Client: The target is 7,8-dihydroneopterin aldolase from Actinomycetota: MNRSDTITLTSVTAIGYHGVFEHEKRDGQPFITDVVLHLDVSAAAETDDLAKTADYGAVAETIVAMVTGEAFDLIETLSVRTAEKILADFALVDAVEVTIHKPKAPIQVPFGDVSITVFRTREQLQDAHGSR

The starting minibinder is: DEEFYEEILEYLRKILRALYRIAYAAYRLYEVIKRNGGKPSPPEPNPNGSPNPDNPWDRMSEEEWLLLNIQSALIMIGYYIRKIIKRIKEQ

Modelled complex:
């Protein structure tokens, strides 16, 4: 259990409308998402069976649907909701780390990038819904 | 029941919004191409003044922005169509 395998998706890129300013909600901007899925791939590897792992193509599509879908004011909200959605939709994933970059954020000082990293476990998802 | 139909309608509304975004982005792309005589637009400047050299999006042209918007909306449509199919199979 302490030896989790991982599936890593890097730089999943989509246009989203998240932000507090009206021009962000109107015009959109790119959001770049990195995801690390924690799971055990042993059963899938024994039988070469896609049903026994997390389909990383489907995970990528879920990320794009979250980023491109309902606009939130905060990327913290988007990041947490994306992590929760991945856990909900991919039962074999034990934990997920989601990093969402907003490089075109309208910050009035020079900067390189801004990002939020969240980490969620299946246990945290169950506790948040009152399940123990 | 009513909950089933409301859920399907919600997904269909999201698909419809995505289709409108595609149509709008495609029209904007047509206008950009017509304006530029078929030549690519120069990359849009970073609104905060300095390009991030590690950020490939600092070099995106308006055409590339519009195409990414269309691609994102198409992926969202596919996602919601699959949710509708799954929900119908659960009925």
């Amino acid at each position: 259990m302490n030896r989790s395998d991982t599936i890593t998706l890097t730089s999943v890129t989509a246009i989203g409308y998240h932000g507090v300013f009206e021009h962000e909600k109107r015009d959109g901007q790119p959001f770049i998402t990195d995801v690390v899925l924690h799971l055990d791939v042993s059963a899938a590897a024994e039988t070469d069976d896609l049903a026994k792992t997390a389909d990383y193509g489907a995970v990528a599509e879920t990320i794009v649907a979250m980023v491109t879908g309902e606009a939130f004011d905060l990327i913290e909200t988007l990041s947490v909701r994306t992590a929760e959605k991945i856990l909900a939709d991919f039962a074999l994933v034990d934990a997920v780390e989601v990093t969402i970059h907003k490089p075109k954020a309208p910050i009035q000082v020079p900067f390189g990038d801004v990002s939020i990293t969240v980490f969620r476990t299946r246990e945290q998802l169950q506790d948040a819904h009152g399940s123990r | 029941d009513e909950e089933f139909y409301e859920e399907i309608l919600e997904y269909l509304r999201k698909i419809l919004r995505a289709l409108y975004r595609i149509a709008y982005a495609a029209y904007r792309l047509y206008e950009v191409i017509k304006r530029n005589g078929g030549k690519p637009s120069p990359p849009e400047p970073n609104p905060n003044g300095s390009p991030n050299p590690d950020n490939p999006w600092d070099r995106m042209s308006e055409e590339e922005w519009l195409l990414l918007n269309i691609q994102s909306a198409l992926i969202m449509i596919g996602y919601y169509i699959r949710k509708i199919i799954k929900r119908i199979k659960e009925q």

Consultant: All structures and outcomes here are computed predictions, untested by experiment.

Client: Is changing the binder's asparagine 52 to threonine expected to enhance or reduce affinity?

Consultant: It is expected to do neither. Loop residue Asn52 only grazes target Gly112, and threonine makes no lasting contact, so little seems at stake. The starting design remains the baseline.

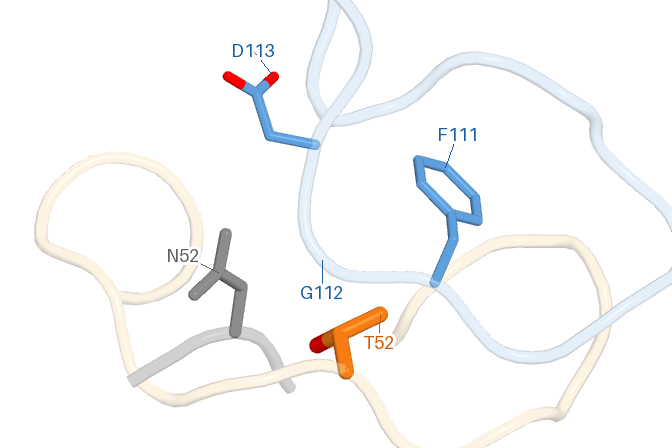
Asparagine 52 to threonine, with the old side chain gray, the new one orange, and target Phe111, Gly112 and Asp113 blue. Here and below, any dashes link polar atoms that lie close in one sampled model; the text counts only contacts that most of the models share.

Client: What's the verdict on tyrosine 79 to glutamine?

Consultant: Unfavourable, with far weaker predicted binding. Tyr79, on the binder's second helix, rests against target Thr62 and Ala65. The mutant cannot be placed reliably, perhaps because glutamine lacks the broad ring that covers this helical surface.

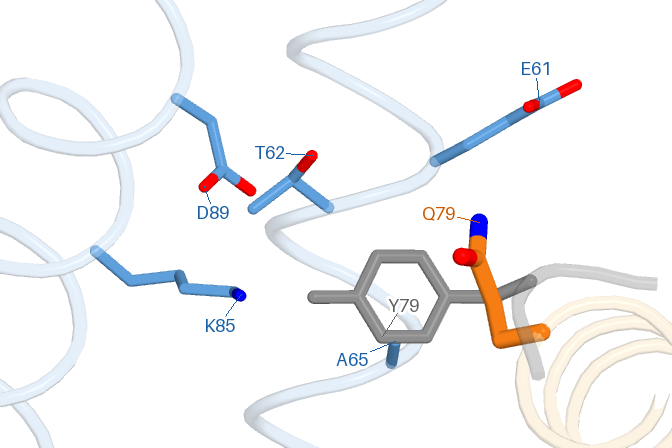
Tyrosine 79 to glutamine, with target Thr62 and Ala65.

Client: Would one anticipate weaker predicted binding than the baseline from arginine 21 to tryptophan plus asparagine 48 to tryptophan?

Consultant: Yes, binding is predicted to weaken. Arg21, on the first helix, lies against target Tyr17 and hydrogen-bonds to the Thr68 backbone, while loop residue Asn48 meets target Phe111. Bulky rings may fit poorly, but the bound arrangement is uncertain and neither substitution can be singled out.

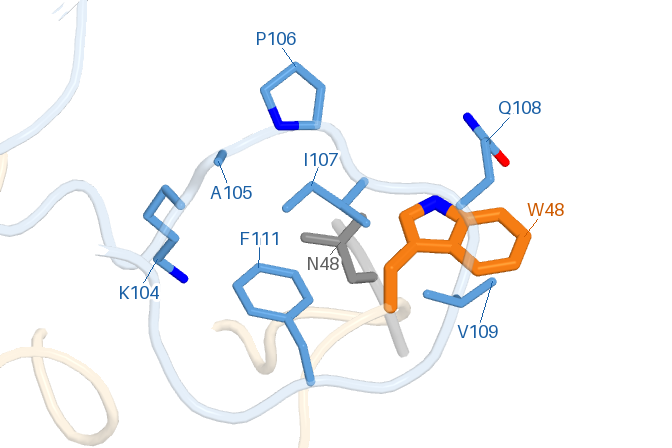
Asparagine 48 to tryptophan, with target Pro106, Ile107 and Phe111.

Client: Is serine 72 to aspartate expected to raise or lower affinity?

Consultant: No change is expected. On the second helix, aspartate keeps serine's contacts with target Ala14 and Thr68 and its hydrogen bond to the Ile15 backbone, and also reaches Val64. Losses elsewhere, including binder Asp58's salt bridge to target Lys104, may offset that gain. Ser72 stays.

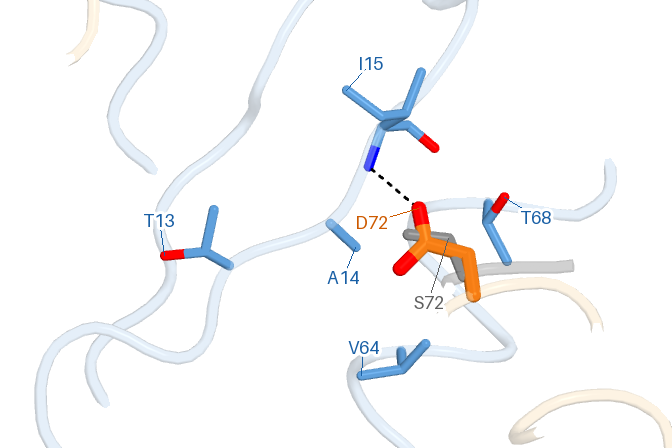
Serine 72 to aspartate, with target Ala14, Ile15, Val64 and Thr68.

Client: What's the verdict on tryptophan 57 to tyrosine with isoleucine 75 to glutamine?

Consultant: Unfavourable: predicted binding weakens. Loop residue Trp57 covers target Thr13 and Ile32, and Ile75, on the second helix, meets target Glu61 and Val64. Losing hydrophobic surface could hurt at either site, but the mutant has no dependable bound structure to show which.

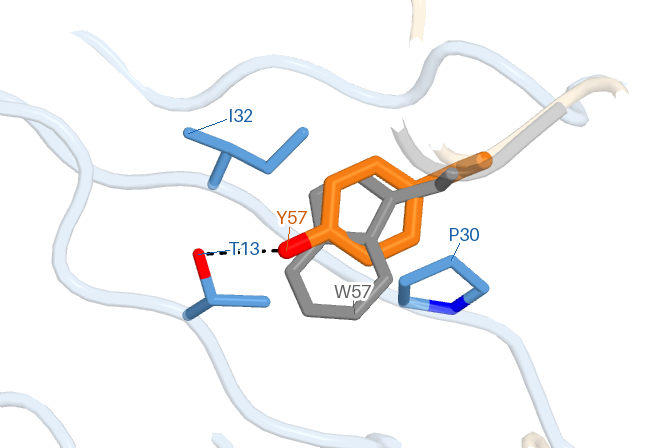
Tryptophan 57 to tyrosine, with target Thr13, Pro30 and Ile32.

Client: Would one anticipate weaker predicted binding for the isoleucine 75 to methionine mutant?

Consultant: Yes, it is expected to bind less well, and its placement is uncertain. Methionine is also hydrophobic, so the patch at target Val64 may prefer isoleucine's compact, branched shape.

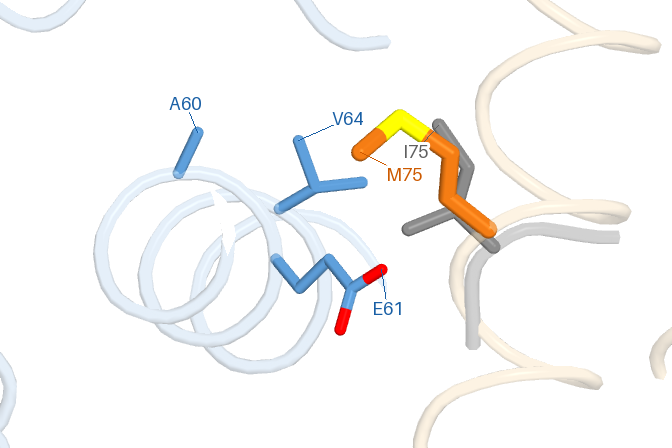
Isoleucine 75 to methionine, with target Ala60, Glu61 and Val64.

Client: Is asparagine 46 to aspartate expected to be affinity-enhancing or affinity-reducing?

Consultant: Expected to be neither. Loop residue Asn46 skims target Pro103 and Lys104. Aspartate only brushes the lysine, apparently too loosely for its negative charge to help.

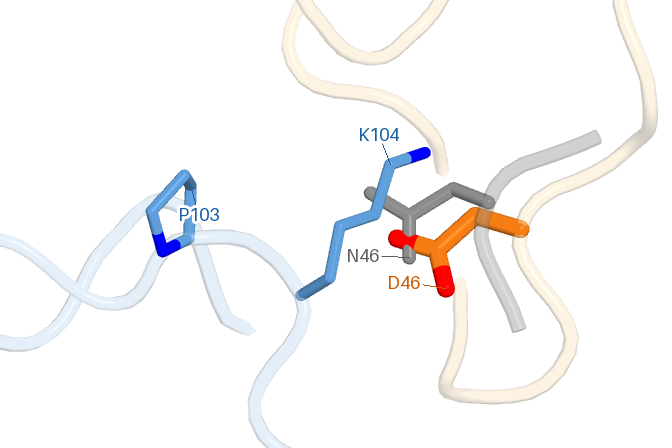
Asparagine 46 to aspartate, with target Pro103 and Lys104.

Client: What's the verdict on glutamate 44 to leucine plus serine 72 to leucine?

Consultant: Unfavourable, with weaker modelled binding. Loop residue Glu44 hardly reaches target Lys104, whereas Ser72 sits close against the target's Ile15 backbone. Leucine might crowd that spot, but no reliable complex emerges and the two effects cannot be separated.

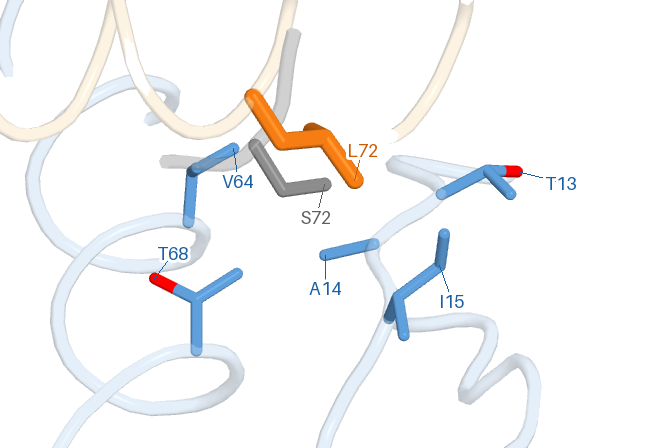
Serine 72 to leucine, with target Ala14, Ile15 and Thr68.

Client: Would one anticipate poorer predicted binding from tyrosine 79 to arginine?

Consultant: Yes, binding is predicted to be far weaker, with no clear placement on the target. Like glutamine, arginine is flexible and polar, which suggests that target Thr62 and Ala65 favor an aromatic partner.

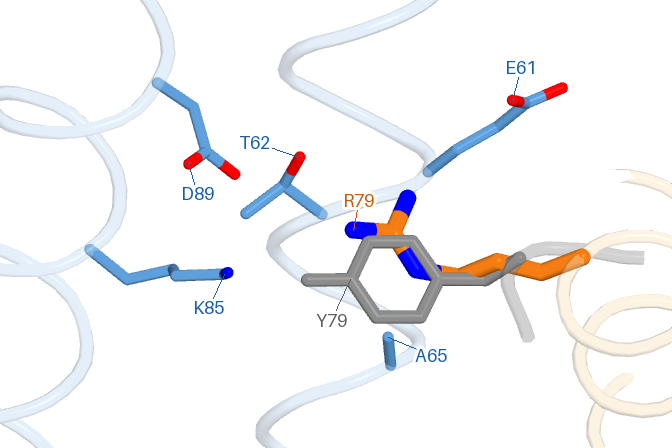
Tyrosine 79 to arginine, with target Thr62, Ala65 and Lys85.

Client: Is arginine 82 to alanine expected to enhance or reduce affinity?

Consultant: Neither is expected. Arg82, on the second helix, forms a salt bridge with target Glu61, which alanine gives up. The bridge may be dispensable, or new loop contacts with target Lys104 and Gln108 may compensate.

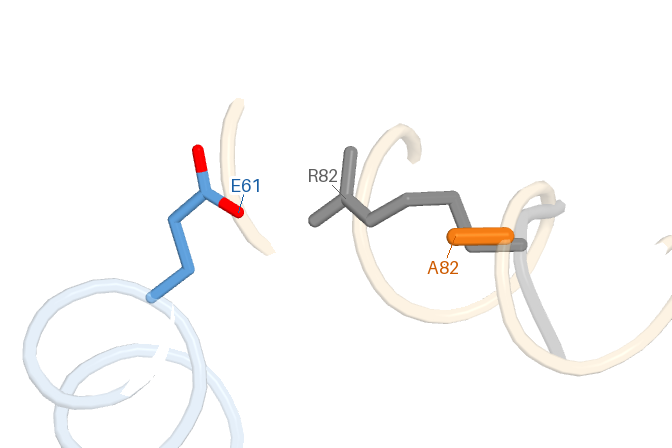
Arginine 82 to alanine, with target Glu61.

Client: What's the verdict on asparagine 48 to methionine with arginine 82 to lysine?

Consultant: Neutral. Predicted binding is unchanged. Lysine preserves the positive charge and the bridge to target Glu61. Methionine trades target Phe111 for Pro106 and a backbone hydrogen bond with Ile107, while binder Ser50 takes over at Phe111. The baseline is still the starting design.

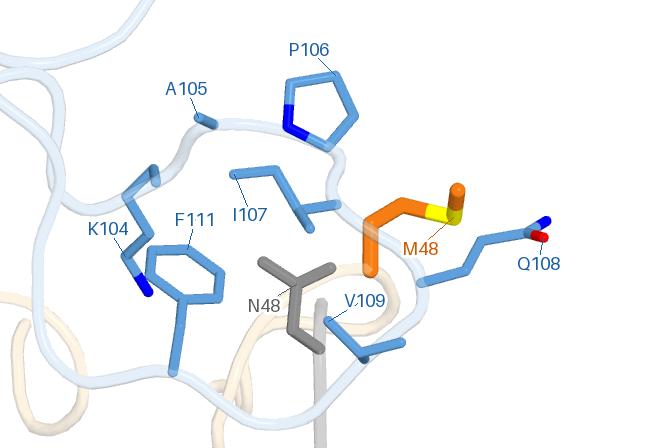
Asparagine 48 to methionine, with target Pro106, Ile107 and Phe111.

Client: Would one anticipate weaker predicted binding for the methionine 76 to alanine mutant?

Consultant: No, it is expected to bind better. Met76, on the second helix, presses against target Thr68 and Gly69, whereas alanine just grazes Ala65 and Thr68. No added contact explains the gain, though a small side chain may let the helix settle more easily. Ala76 joins the baseline.

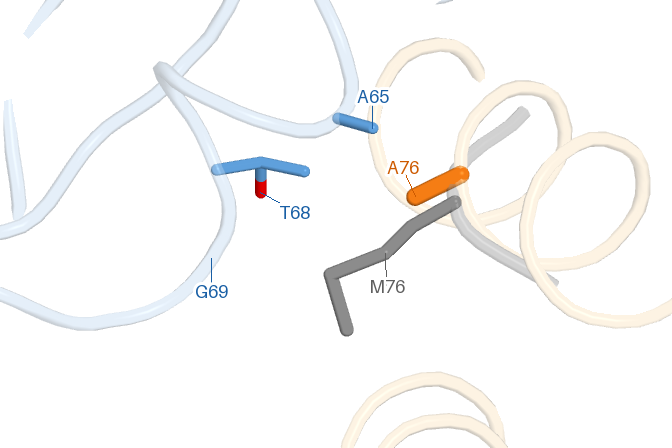
Methionine 76 to alanine, with target Ala65, Thr68 and Gly69.

Client: Is tyrosine 80 to glutamate plus arginine 82 to methionine expected to raise or lower affinity?

Consultant: It is expected to lower it sharply. Tyr80, on the second helix, lightly touches target Ala65 and Gly69, and methionine cannot replace Arg82's bridge to target Glu61. Since position 82 tolerates alanine, suspicion falls on the new negative charge, but it is not tested alone and the mutant's placement is unresolved.

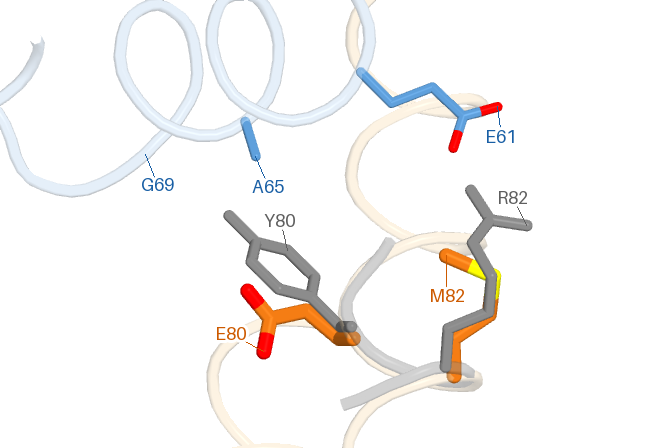
Tyrosine 80 to glutamate and arginine 82 to methionine, with target Glu61, Ala65 and Gly69.

Client: What's the verdict on tryptophan 57 to valine?

Consultant: Favourable: predicted binding improves. In this baseline, Trp57 contacts target Thr13, Ile32 and Pro103, and valine exchanges Thr13 for Pro30. Its smaller hydrophobic side chain may let the loop reseat: binder Asn46 gains a hydrogen bond to target Lys104 as Asp58 loses its salt bridge, and binder Asn48 shifts its hydrogen bond from the target backbone at Ile107 to Phe111. Val57 is carried forward.

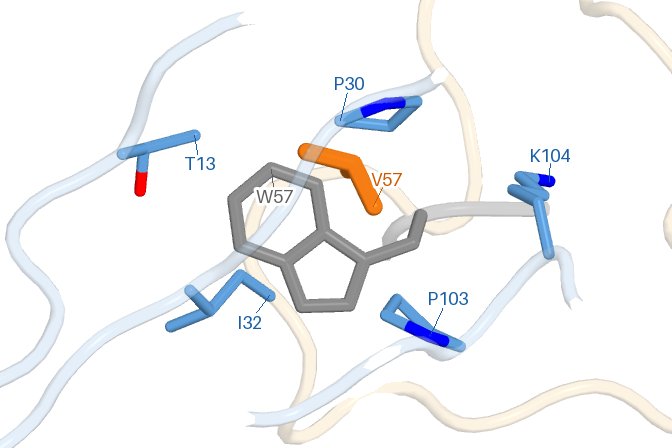
Tryptophan 57 to valine, with target Thr13, Pro30, Ile32 and Pro103.

Client: Would one anticipate a drop in predicted binding from tryptophan 65 to isoleucine?

Consultant: No, comparable binding is expected. Trp65, on the second helix, lies against target Gln29, Pro30 and Lys104, while isoleucine merely brushes Ile15. The large ring apparently contributes less than its contacts suggest. The baseline keeps Trp65.

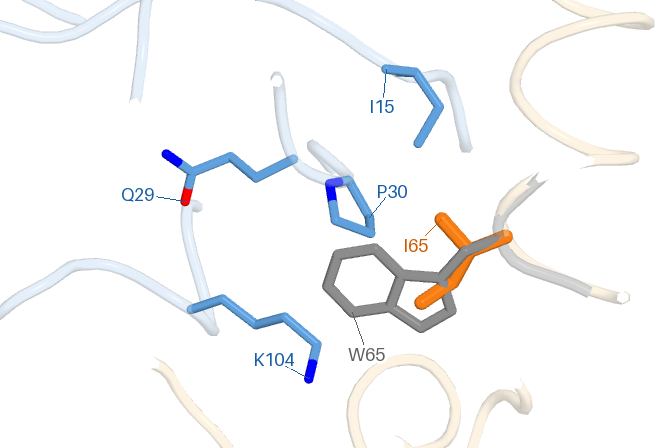
Tryptophan 65 to isoleucine, with target Ile15, Gln29, Pro30 and Lys104.

Client: Is lysine 83 to arginine expected to be affinity-enhancing or affinity-reducing?

Consultant: Expected to be neither. At this second-helix position, either positive side chain pairs with target Asp89 while sitting near the like charge of target Lys85. A new hydrogen bond from binder Tyr79 to that lysine brings no evident benefit, so Lys83 stays.

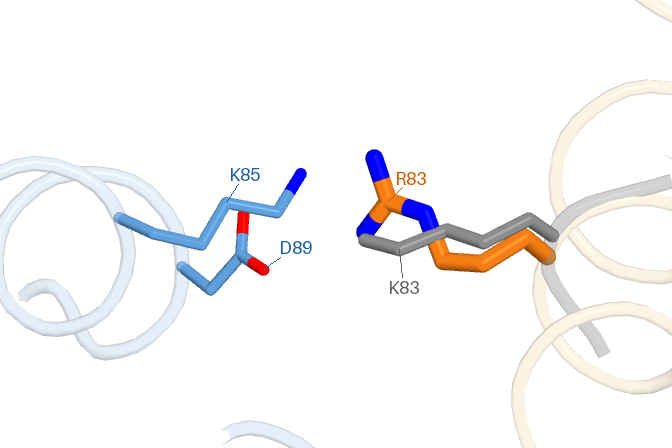
Lysine 83 to arginine, with target Lys85 and Asp89.

Client: What's the verdict on valine 57 to tyrosine with leucine 68 to glutamine?

Consultant: Unfavourable, with far weaker predicted binding. Tyrosine keeps valine's partners and adds hydrogen bonds to target Thr13 and Lys104. Leu68, on the second helix, spans target Thr13, Ala14 and Ile15, but glutamine retains only Ile15. Lost hydrophobic cover on that strand, a bulkier loop, or both could be responsible.

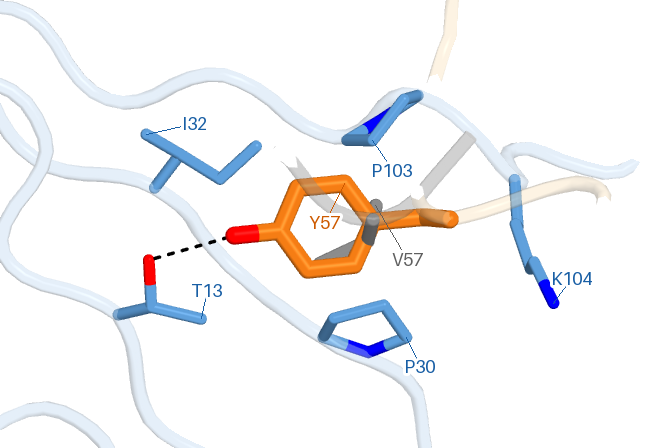
Valine 57 to tyrosine, with target Thr13, Pro30, Ile32, Pro103 and Lys104.

Client: Would one anticipate poorer predicted binding for the alanine 76 to isoleucine mutant?

Consultant: Yes, binding is expected to be much weaker. Isoleucine makes fuller contact with target Thr68, but binder Arg21 and Asn48 lose their hydrogen bonds to the target backbone at Thr68 and Phe111. Taken with methionine, this suggests that bulk here disturbs the wider fit. Ala76 stays.

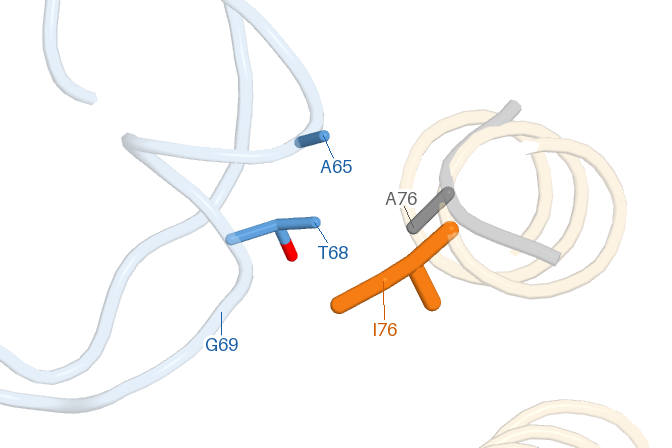
Alanine 76 to isoleucine, with target Ala65, Thr68 and Gly69.

Client: Is tryptophan 65 to isoleucine plus alanine 73 to asparagine expected to enhance or reduce affinity?

Consultant: It is expected to enhance it. Ala73, on the second helix, has no stable partner, whereas asparagine hydrogen-bonds to target Tyr17 and rests on Thr68. Ile65 keeps only target Pro30, and binder Tyr24 gains contacts with target Arg26 and Asp27. Because Ile65 alone is neutral, Asn73 probably drives the gain, though the two may cooperate. Both enter the baseline.

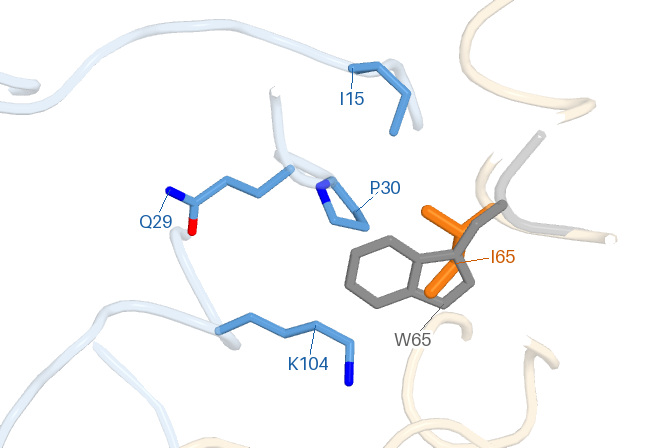
Tryptophan 65 to isoleucine, with target Gln29, Pro30 and Lys104.

Client: Which design comes out best overall?

Consultant: The one combining Val57, Ile65, Asn73 and Ala76, which is predicted to bind far better than the start: DEEFYEEILEYLRKILRALYRIAYAAYRLYEVIKRNGGKPSPPEPNPNGSPNPDNPVDRMSEEEILLLNIQSNLIAIGYYIRKIIKRIKEQ

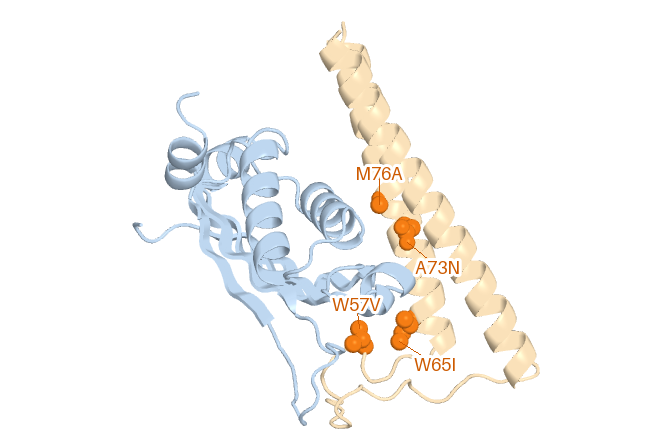
The final complex, with the target pale blue, the binder pale orange, and side chains that differ from the start as orange spheres.

Client: What does this target want from a binder?

Consultant: The predictions favor a second helix with well-fitted hydrophobic side chains: aromatic Tyr79 over target Thr62 and Ala65, branched Ile75 against Val64, and probably Leu68 along the strand from Thr13 to Ile15. They favor small residues facing target Thr68, with alanine at 76 and serine or aspartate at 72, and a compact valine at loop position 57 against target Pro30, Ile32 and Pro103.

Polar groups complete the modelled interface: binder Asn69 and Asn73 hydrogen-bond to target Tyr17, and binder Arg21 to the backbone of Thr68 and Gly69. Binder positions 46, 52, 65, 82 and 83 tolerate the single substitutions tried.

The predictions argue most clearly against bulk at 76, flexible polar replacements at 79 and methionine at 75. Glutamine at 68, leucine at 72, glutamate at 80, tyrosine at 57 and tryptophans at 21 and 48 also look risky, though that evidence comes only from paired substitutions.